# An antibody Fv against a Nitrospirota pyridoxamine 5'-phosphate oxidase putative domain-containing protein

Target: MIPPSIVELLQTGVSVVVGTRDAALMPECTRAWGIQVGKDRASVTIFLTEAISQQTLRNLKDNGRIAVSCTRPTDHVACQVKGIVRKIRSATKREAEHSRVWHREFAGELVAIGVPAALCEAWITEPALAVEIDVTEVYHQTPGPGTGERV

Starting Fv: VH: QVHLVQSGSELKKPGASVKVSCKASGYKSTILYIKWVRQAPGQGLEWMGWIITDIGEPAYAQGFTGRFVFSLDTSVDTAFLEISSLKTEDTGIYYCATKYYPDDDDDDNYDNSKEVWGRGTLVTVSS VL: QSVLTQPPSASGTPGQSVNISCSGSSSIMAYRAMYWYQQLPGTAPKLLIYRNNLRESGVPDRFSGSKSDTSASLAISGLRSEDEADYYCATRLGSRRQYLFGGGTKLTVL

Predicted complex (target, then binder):
């Protein structure tokens, strides 16, 4: 179960990076465009752009195994969530709005640490797929004592 | 439904201490943190900080890092605000608040929240 | 440090529409989600709008929020006498130590 401190982290403008692998265990990495924690604290939903996530989507359809690494740029608080994909579907209108708000918050984090605003504004966040994940493992990844400990 | 019940009004002299309580009841399993907000007489809302429930780690807003202490007693589902070395400018209403996420809502994730506030605790500091 | 600026007062007559503005630095207005609170006389604040334009459960649809890169607005249509209250915008600045309230707007319904 995802603890309250990690739920709070995931409600902020964190970077969201997704790791998958194919049947031959070849890794693939892509960026997701937001994350939402389920009320049971045992599930998350992430948002992918289909046009730039083709290999990731193929990997997920093959084996469903996924790792999601999240980091808050301004203070380096971080976690990793591992799980099995339950469903891939189109994002709802409410989820698309969440992704837009998250995108602005994430850009604000990056600008605060010195990334030029123009670079943040150039990225593409639509259209979004929603990937529902049943969480099996949660890790703290904030640099310092306890980094990589399972929760 | 979550409810926050705060302790009663306090009348104190400068230099004394006060401890305000904020007890949570109802569907508490979805409470992530307790926020504290001050409102001086006739003034606006002033965010003081919060405490995260799983690790008990307080975070204080600027101006509240000295005489103000947030704490938790999870055995009784109660958050506390302690103010030491009270000054007359500490007079005001102190609110606790949280977001909660009802289990029977159509939205089944933490991005659609309800926010609940305590009724406030009046602290009056006068000589 | 950042400041959210609201007009100190606003007024309208029953049935009218009013807007309450909230402005701040470009780093807030371009990037941070805006929240709106109502405080009726003698009561605790109540959240009306979260994440710029989403209504809290139980809030009538005559309350609406909007936000651009330069300002945020709370709109109240079909004014009623019970809407007479103080209204606050608020935001979170990314650090878990920094929330920010606007100075508040006293709405009078004439």

The site spans the target's N-terminal helix (P4 to Q11), a strand and loop (Q36 to R41), and a helical stretch (R94 to A112). Binder residues carry H: (heavy) or L: (light), target residues have no prefix, and numbering is sequential along each chain. All structures and binding changes come from a prediction model, not from measurement. Each mutant is compared with the template, the best design so far.

## The N-terminal helix and its neighbours

Q: What does H:L32A + H:Y101W do?

A: It is predicted to be neutral, so the template stays. H:A32 touches P4 but misses V7. H:W101 gives up the tyrosine's Q11 hydrogen bond and K39 contact to lie against P4, V7 and R41. The larger ring may make up for the shorter alanine.

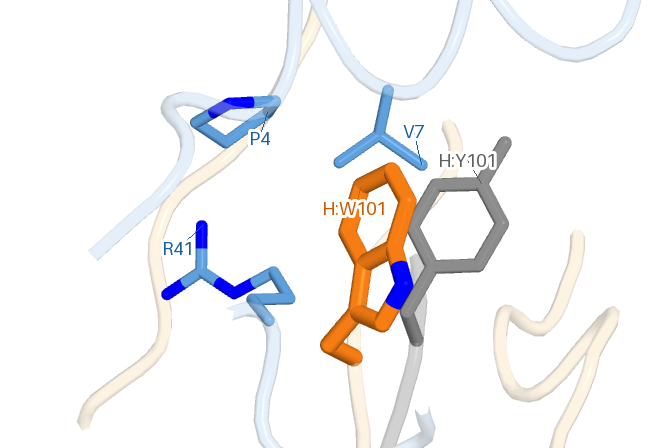
H:Y101W beside P4, V7 and R41, with the old binder overlaid on the new pose, the old side chain gray, the new orange and target residues blue. Each close-up shows one of several predicted models, with close polar atoms joined by dashes; the discussion ignores those that don't recur across predictions.

Q: How does H:Y101Q + H:Y110N + L:R32E + L:A33M fare?

A: Predicted affinity is far lower, and the model cannot place the binder reliably. Two rings that met K39 and V37 are gone, and an acid replaces the arginine that paired with E105 and E109. Charge repulsion is plausible, but there is no dependable pose to check.

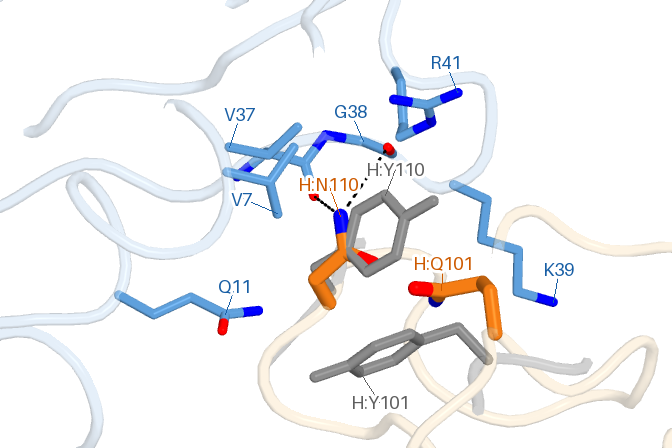
H:Y110N and H:Y101Q with Q11, V37 and K39.

Q: What about H:S29A + H:I52Y + H:D107S + L:R32V?

A: This mutant underperforms in silico. H:Y52 trades P4 for packing and a hydrogen bond with E8, and H:S107 keeps the backbone bond to K39. L:V32, however, loses both salt bridges, and its neighbours lose their backbone bonds to E105. That loosened loop is the likeliest cost.

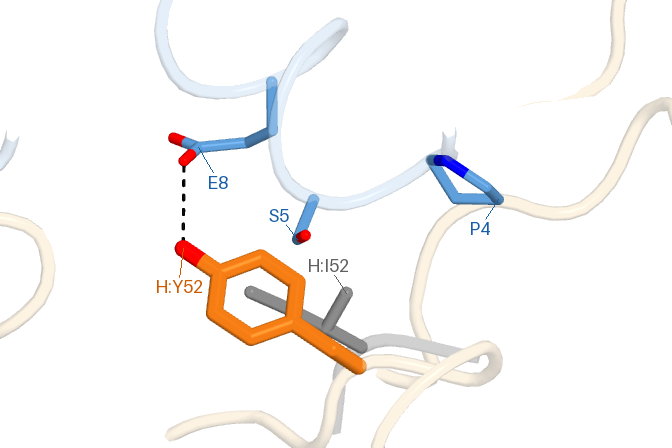
H:I52Y with P4, S5 and E8.

Q: And H:I52Y + H:I55T + H:N112E + L:S95G?

A: It is a better predicted binder and becomes the template. H:Y52 packs against S5 and E8, while H:T55 only grazes S5. H:E112 forms a salt bridge with R94, where asparagine merely brushed K39, and L:G95 gains a backbone hydrogen bond to T74. H:I52Y has now appeared in both a loss and a gain, so the accompanying changes matter.

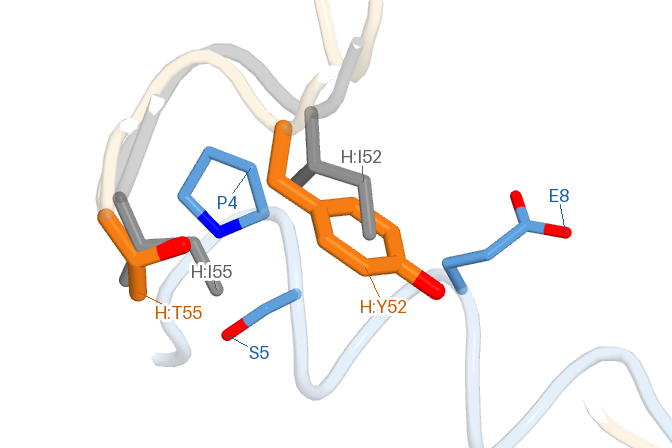
H:I52Y and H:I55T with P4, S5 and E8.

## The light-chain loops and the helices

Q: What follows from H:Y33P + L:G94P?

A: Predicted affinity is higher, and both changes are carried forward. H:P33 still rests on E8, and L:P94 adds only a faint G108 contact, while L:R32 loses G108 and its E109 salt bridge. The contacts do not explain the gain; proline may stiffen the loops in a useful shape.

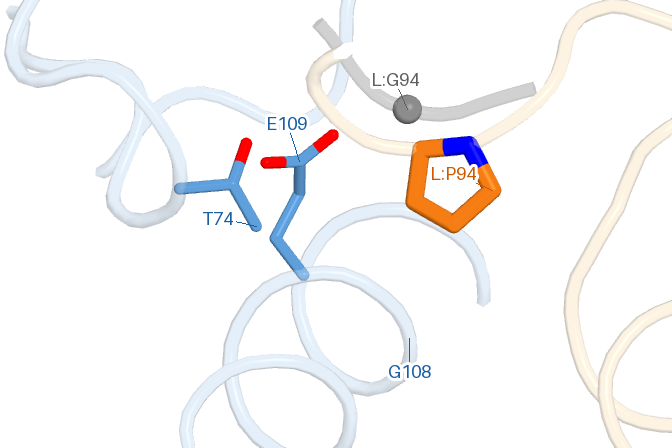
L:G94P with T74, G108 and E109.

Q: How does H:S29R + H:L32V + H:Y52S + L:Y31L compare?

A: It is predicted to be strongly deleterious. L:Y31 covered R104, A107, G108 and V111, whereas leucine reaches only A107. H:S52 leaves S5 and E8, H:V32 shifts from P4 and V7 to E8, and H:R29 finds no partner. Smaller side chains probably leave both helices poorly covered.

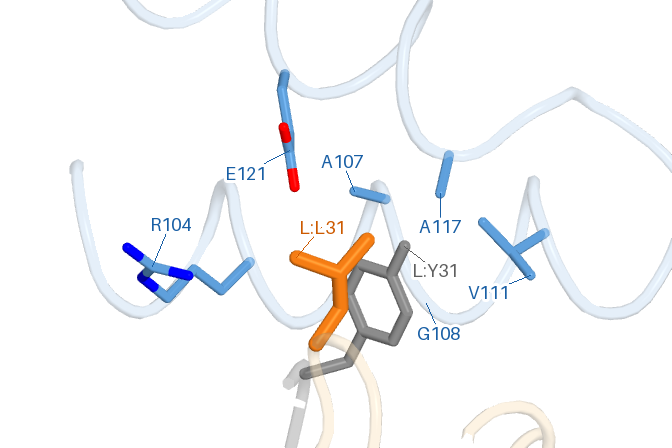
L:Y31L with R104, A107, G108 and V111.

Q: What is the effect of H:E112N + H:K114M + L:P94G + L:G95S?

A: The mutant is predicted to bind much more weakly. Three changes restore starting residues, and position H:114 stays clear of the target. The R94 salt bridge disappears, and L:S95 contacts T74 and D75 but loses glycine's backbone bond to E109. This supports the three reverted residues' value as a group.

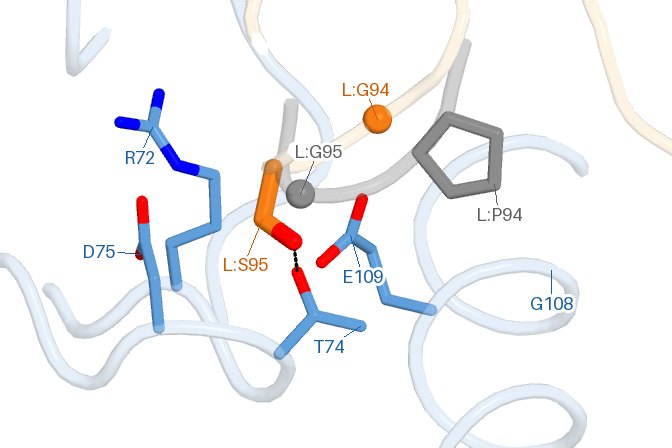
L:G95S and L:P94G with T74, D75 and E109.

## Around S5, H98 and R104

Q: What does H:L32V + H:D54I + L:Y50T + L:Y99T do?

A: It underperforms badly in silico. H:D54 nestled against P3, P4 and S5, hydrogen bonding to both the backbone and side chain of S5. Isoleucine's side chain can make neither bond. H:V32 slips onto S5, and L:T50 loses the tyrosine's bond to R94, so several losses may add up.

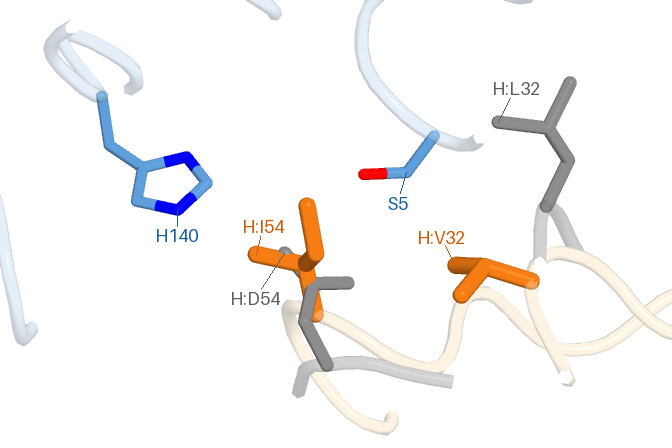
H:D54I and H:L32V with S5 and H140, the old binder overlaid on the new pose.

Q: How about H:D54W + H:D107Y + H:N109D + L:R51M?

A: This is a far poorer predicted binder. H:W54 packs against P4, S5 and E8 but makes no bonds to S5, and H:L32 loses P4 and V7. L:M51 still touches H98 and V101, without arginine's hydrogen bonds to H98. Nonpolar contact seems a poor substitute for these bonds.

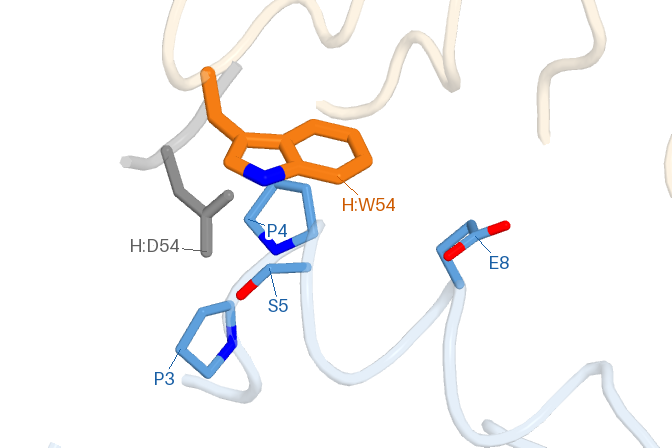
H:D54W with P3, P4, S5 and E8.

Q: What comes of H:Y110A + L:A30Y + L:A33S + L:R96N?

A: It is predicted to be beneficial and becomes the template. L:Y30 adds packing against R104 to the existing backbone bond, and L:S33 adds a side-chain hydrogen bond to E105. L:N96 removes a positive charge near R72. Together these may outweigh the loss of H:Y110's contacts with Q36 and R94, and of L:R32's E105 salt bridge.

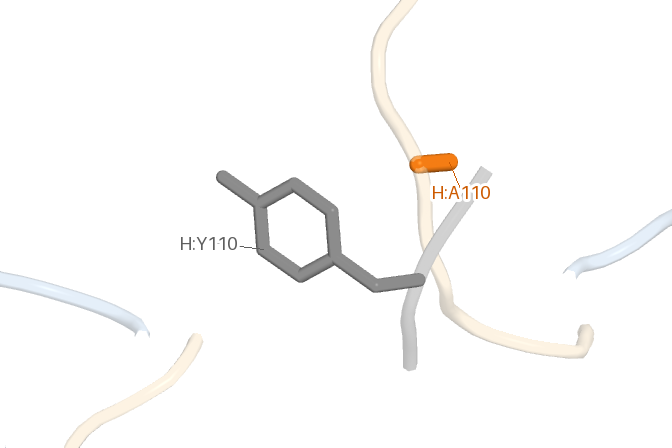
H:Y110A, with the old binder overlaid on the new pose and no target residue near enough to draw.

## The heavy-chain loops from P4 to R41

Q: How does H:P33A + H:Y52R + H:Y101H + L:Y30L fare?

A: Predicted affinity is much lower. H:A33 and H:R52 both lose E8, despite arginine's complementary charge. H:H101 leaves K39 and R41, and L:L30 keeps only the backbone bond to R104. Lost ring packing is a likely common cause.

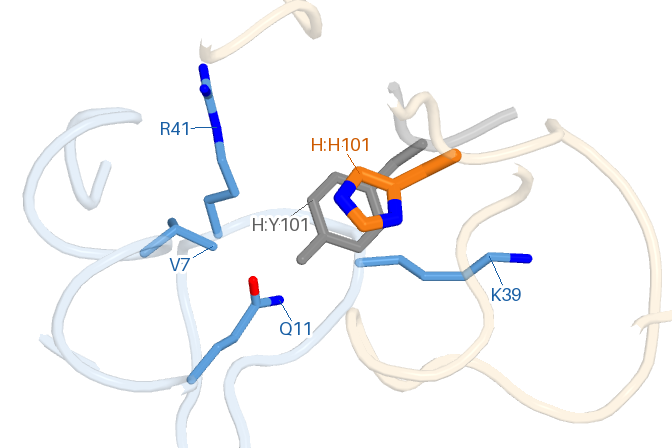
H:Y101H with V7, Q11, K39 and R41.

Q: What about H:L32I + H:D54E + H:D106W + H:D111M?

A: It is predicted to bind far more weakly. H:W106 gains K39, and H:M111 gains V7, V37, K39 and R41. Yet H:E54 loses P3, P4 and the S5 backbone bond, H:I32 swaps V7 for E8, and H:P33 and H:W50 leave E8. The new CDR-H3 contacts apparently cannot repay a disturbed fit on the N-terminal helix.

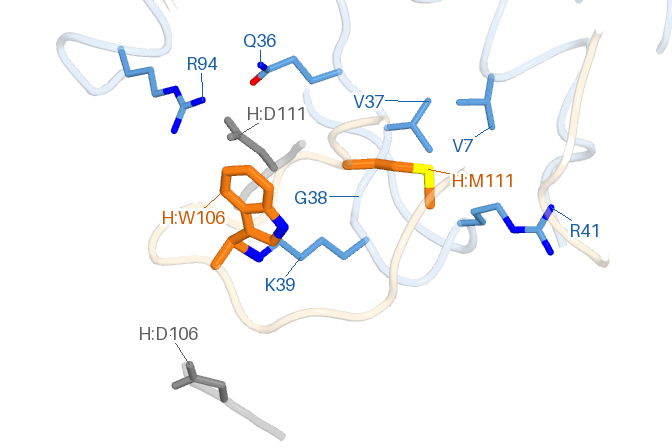
H:D111M and H:D106W with V7, V37, K39 and R41.

Q: And H:L32V + L:N96S?

A: The pair is predicted to be deleterious. H:V32 only grazes P4 and misses V7, H:W50 loses E8, and L:S96 gives up faint contacts with E8, R72 and D75. Valine's shorter reach may be responsible, since alanine was tolerated here when H:W101 covered V7, but neither change is isolated.

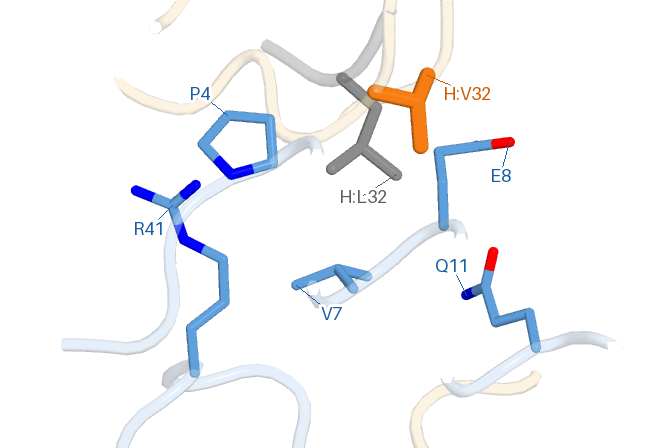
H:L32V with P4, V7 and E8.

Q: What does H:T30I + H:A110Y + L:Y30A + L:P94H do?

A: It is a much poorer predicted binder. H:I30 keeps its packing but cannot hydrogen bond to R41, L:A30 stops packing against R104, and L:H94 only brushes E109 and A112, where proline sat closely. H:Y110 adds little. L:R32 regains both salt bridges, evidently too little compensation.

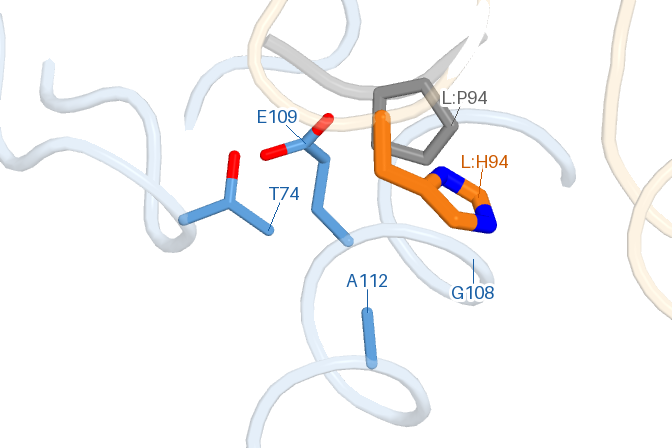
L:P94H with T74, G108, E109 and A112.

Q: How does H:L32F + H:D54E + H:D108F + H:D111H compare?

A: Predicted affinity falls sharply. H:E54 keeps both S5 hydrogen bonds but loses P3 and P4, H:F32 trades P4 for E8, and H:W50 and H:Y52 lose E8. The CDR-H3 changes add almost nothing. Larger residues may push the helix out of place even when hydrogen bonds survive.

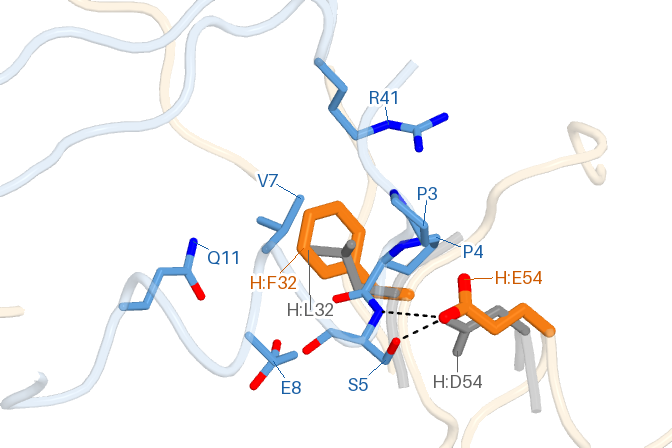
H:D54E and H:L32F with P3, P4, S5, V7 and E8.

## The whole interface

The best design carries H:Y33P + H:I52Y + H:I55T + H:Y110A + H:N112E + L:A30Y + L:A33S + L:G94P + L:S95G + L:R96N. It far outperforms the start in silico, with a confidently modelled interface.

Its sequence: VH: QVHLVQSGSELKKPGASVKVSCKASGYKSTILPIKWVRQAPGQGLEWMGWIYTDTGEPAYAQGFTGRFVFSLDTSVDTAFLEISSLKTEDTGIYYCATKYYPDDDDDDNADESKEVWGRGTLVTVSS VL: QSVLTQPPSASGTPGQSVNISCSGSSSIMYYRSMYWYQQLPGTAPKLLIYRNNLRESGVPDRFSGSKSDTSASLAISGLRSEDEADYYCATRLPGNRQYLFGGGTKLTVL

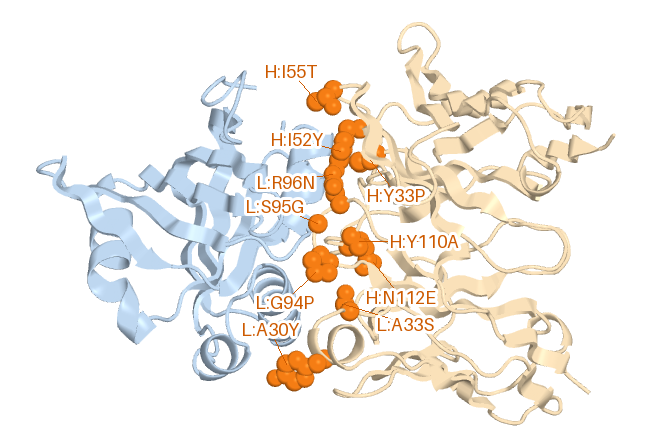
The final complex, with the target pale blue, the binder pale orange and side chains that differ from the start as orange spheres.

On the N-terminal helix, the predictions favor a close fit: leucine at H:32 against P4 and V7, a short aspartate at H:54 bonding to S5, and H:P33, H:W50 and H:Y52 around E8. Nearby, they favor a large aromatic at H:101 and threonine at H:30 by R41.

Across the other helical stretch, they favor an acid at H:112 for R94, arginine at L:51 for H98, tyrosines at L:30 and L:31 over R104 to V111, and L:R32 with L:S33 at E105. Proline and glycine at L:94 and L:95 suit the surface around T74 and E109.

The predictions argue against replacing H:D54, putting branched valine or isoleucine at H:32, shrinking the interface rings at H:52, H:101 and L:31, or chasing extra CDR-H3 contacts at the N-terminal helix's expense. Because changes came in groups, each single-position preference remains an inference.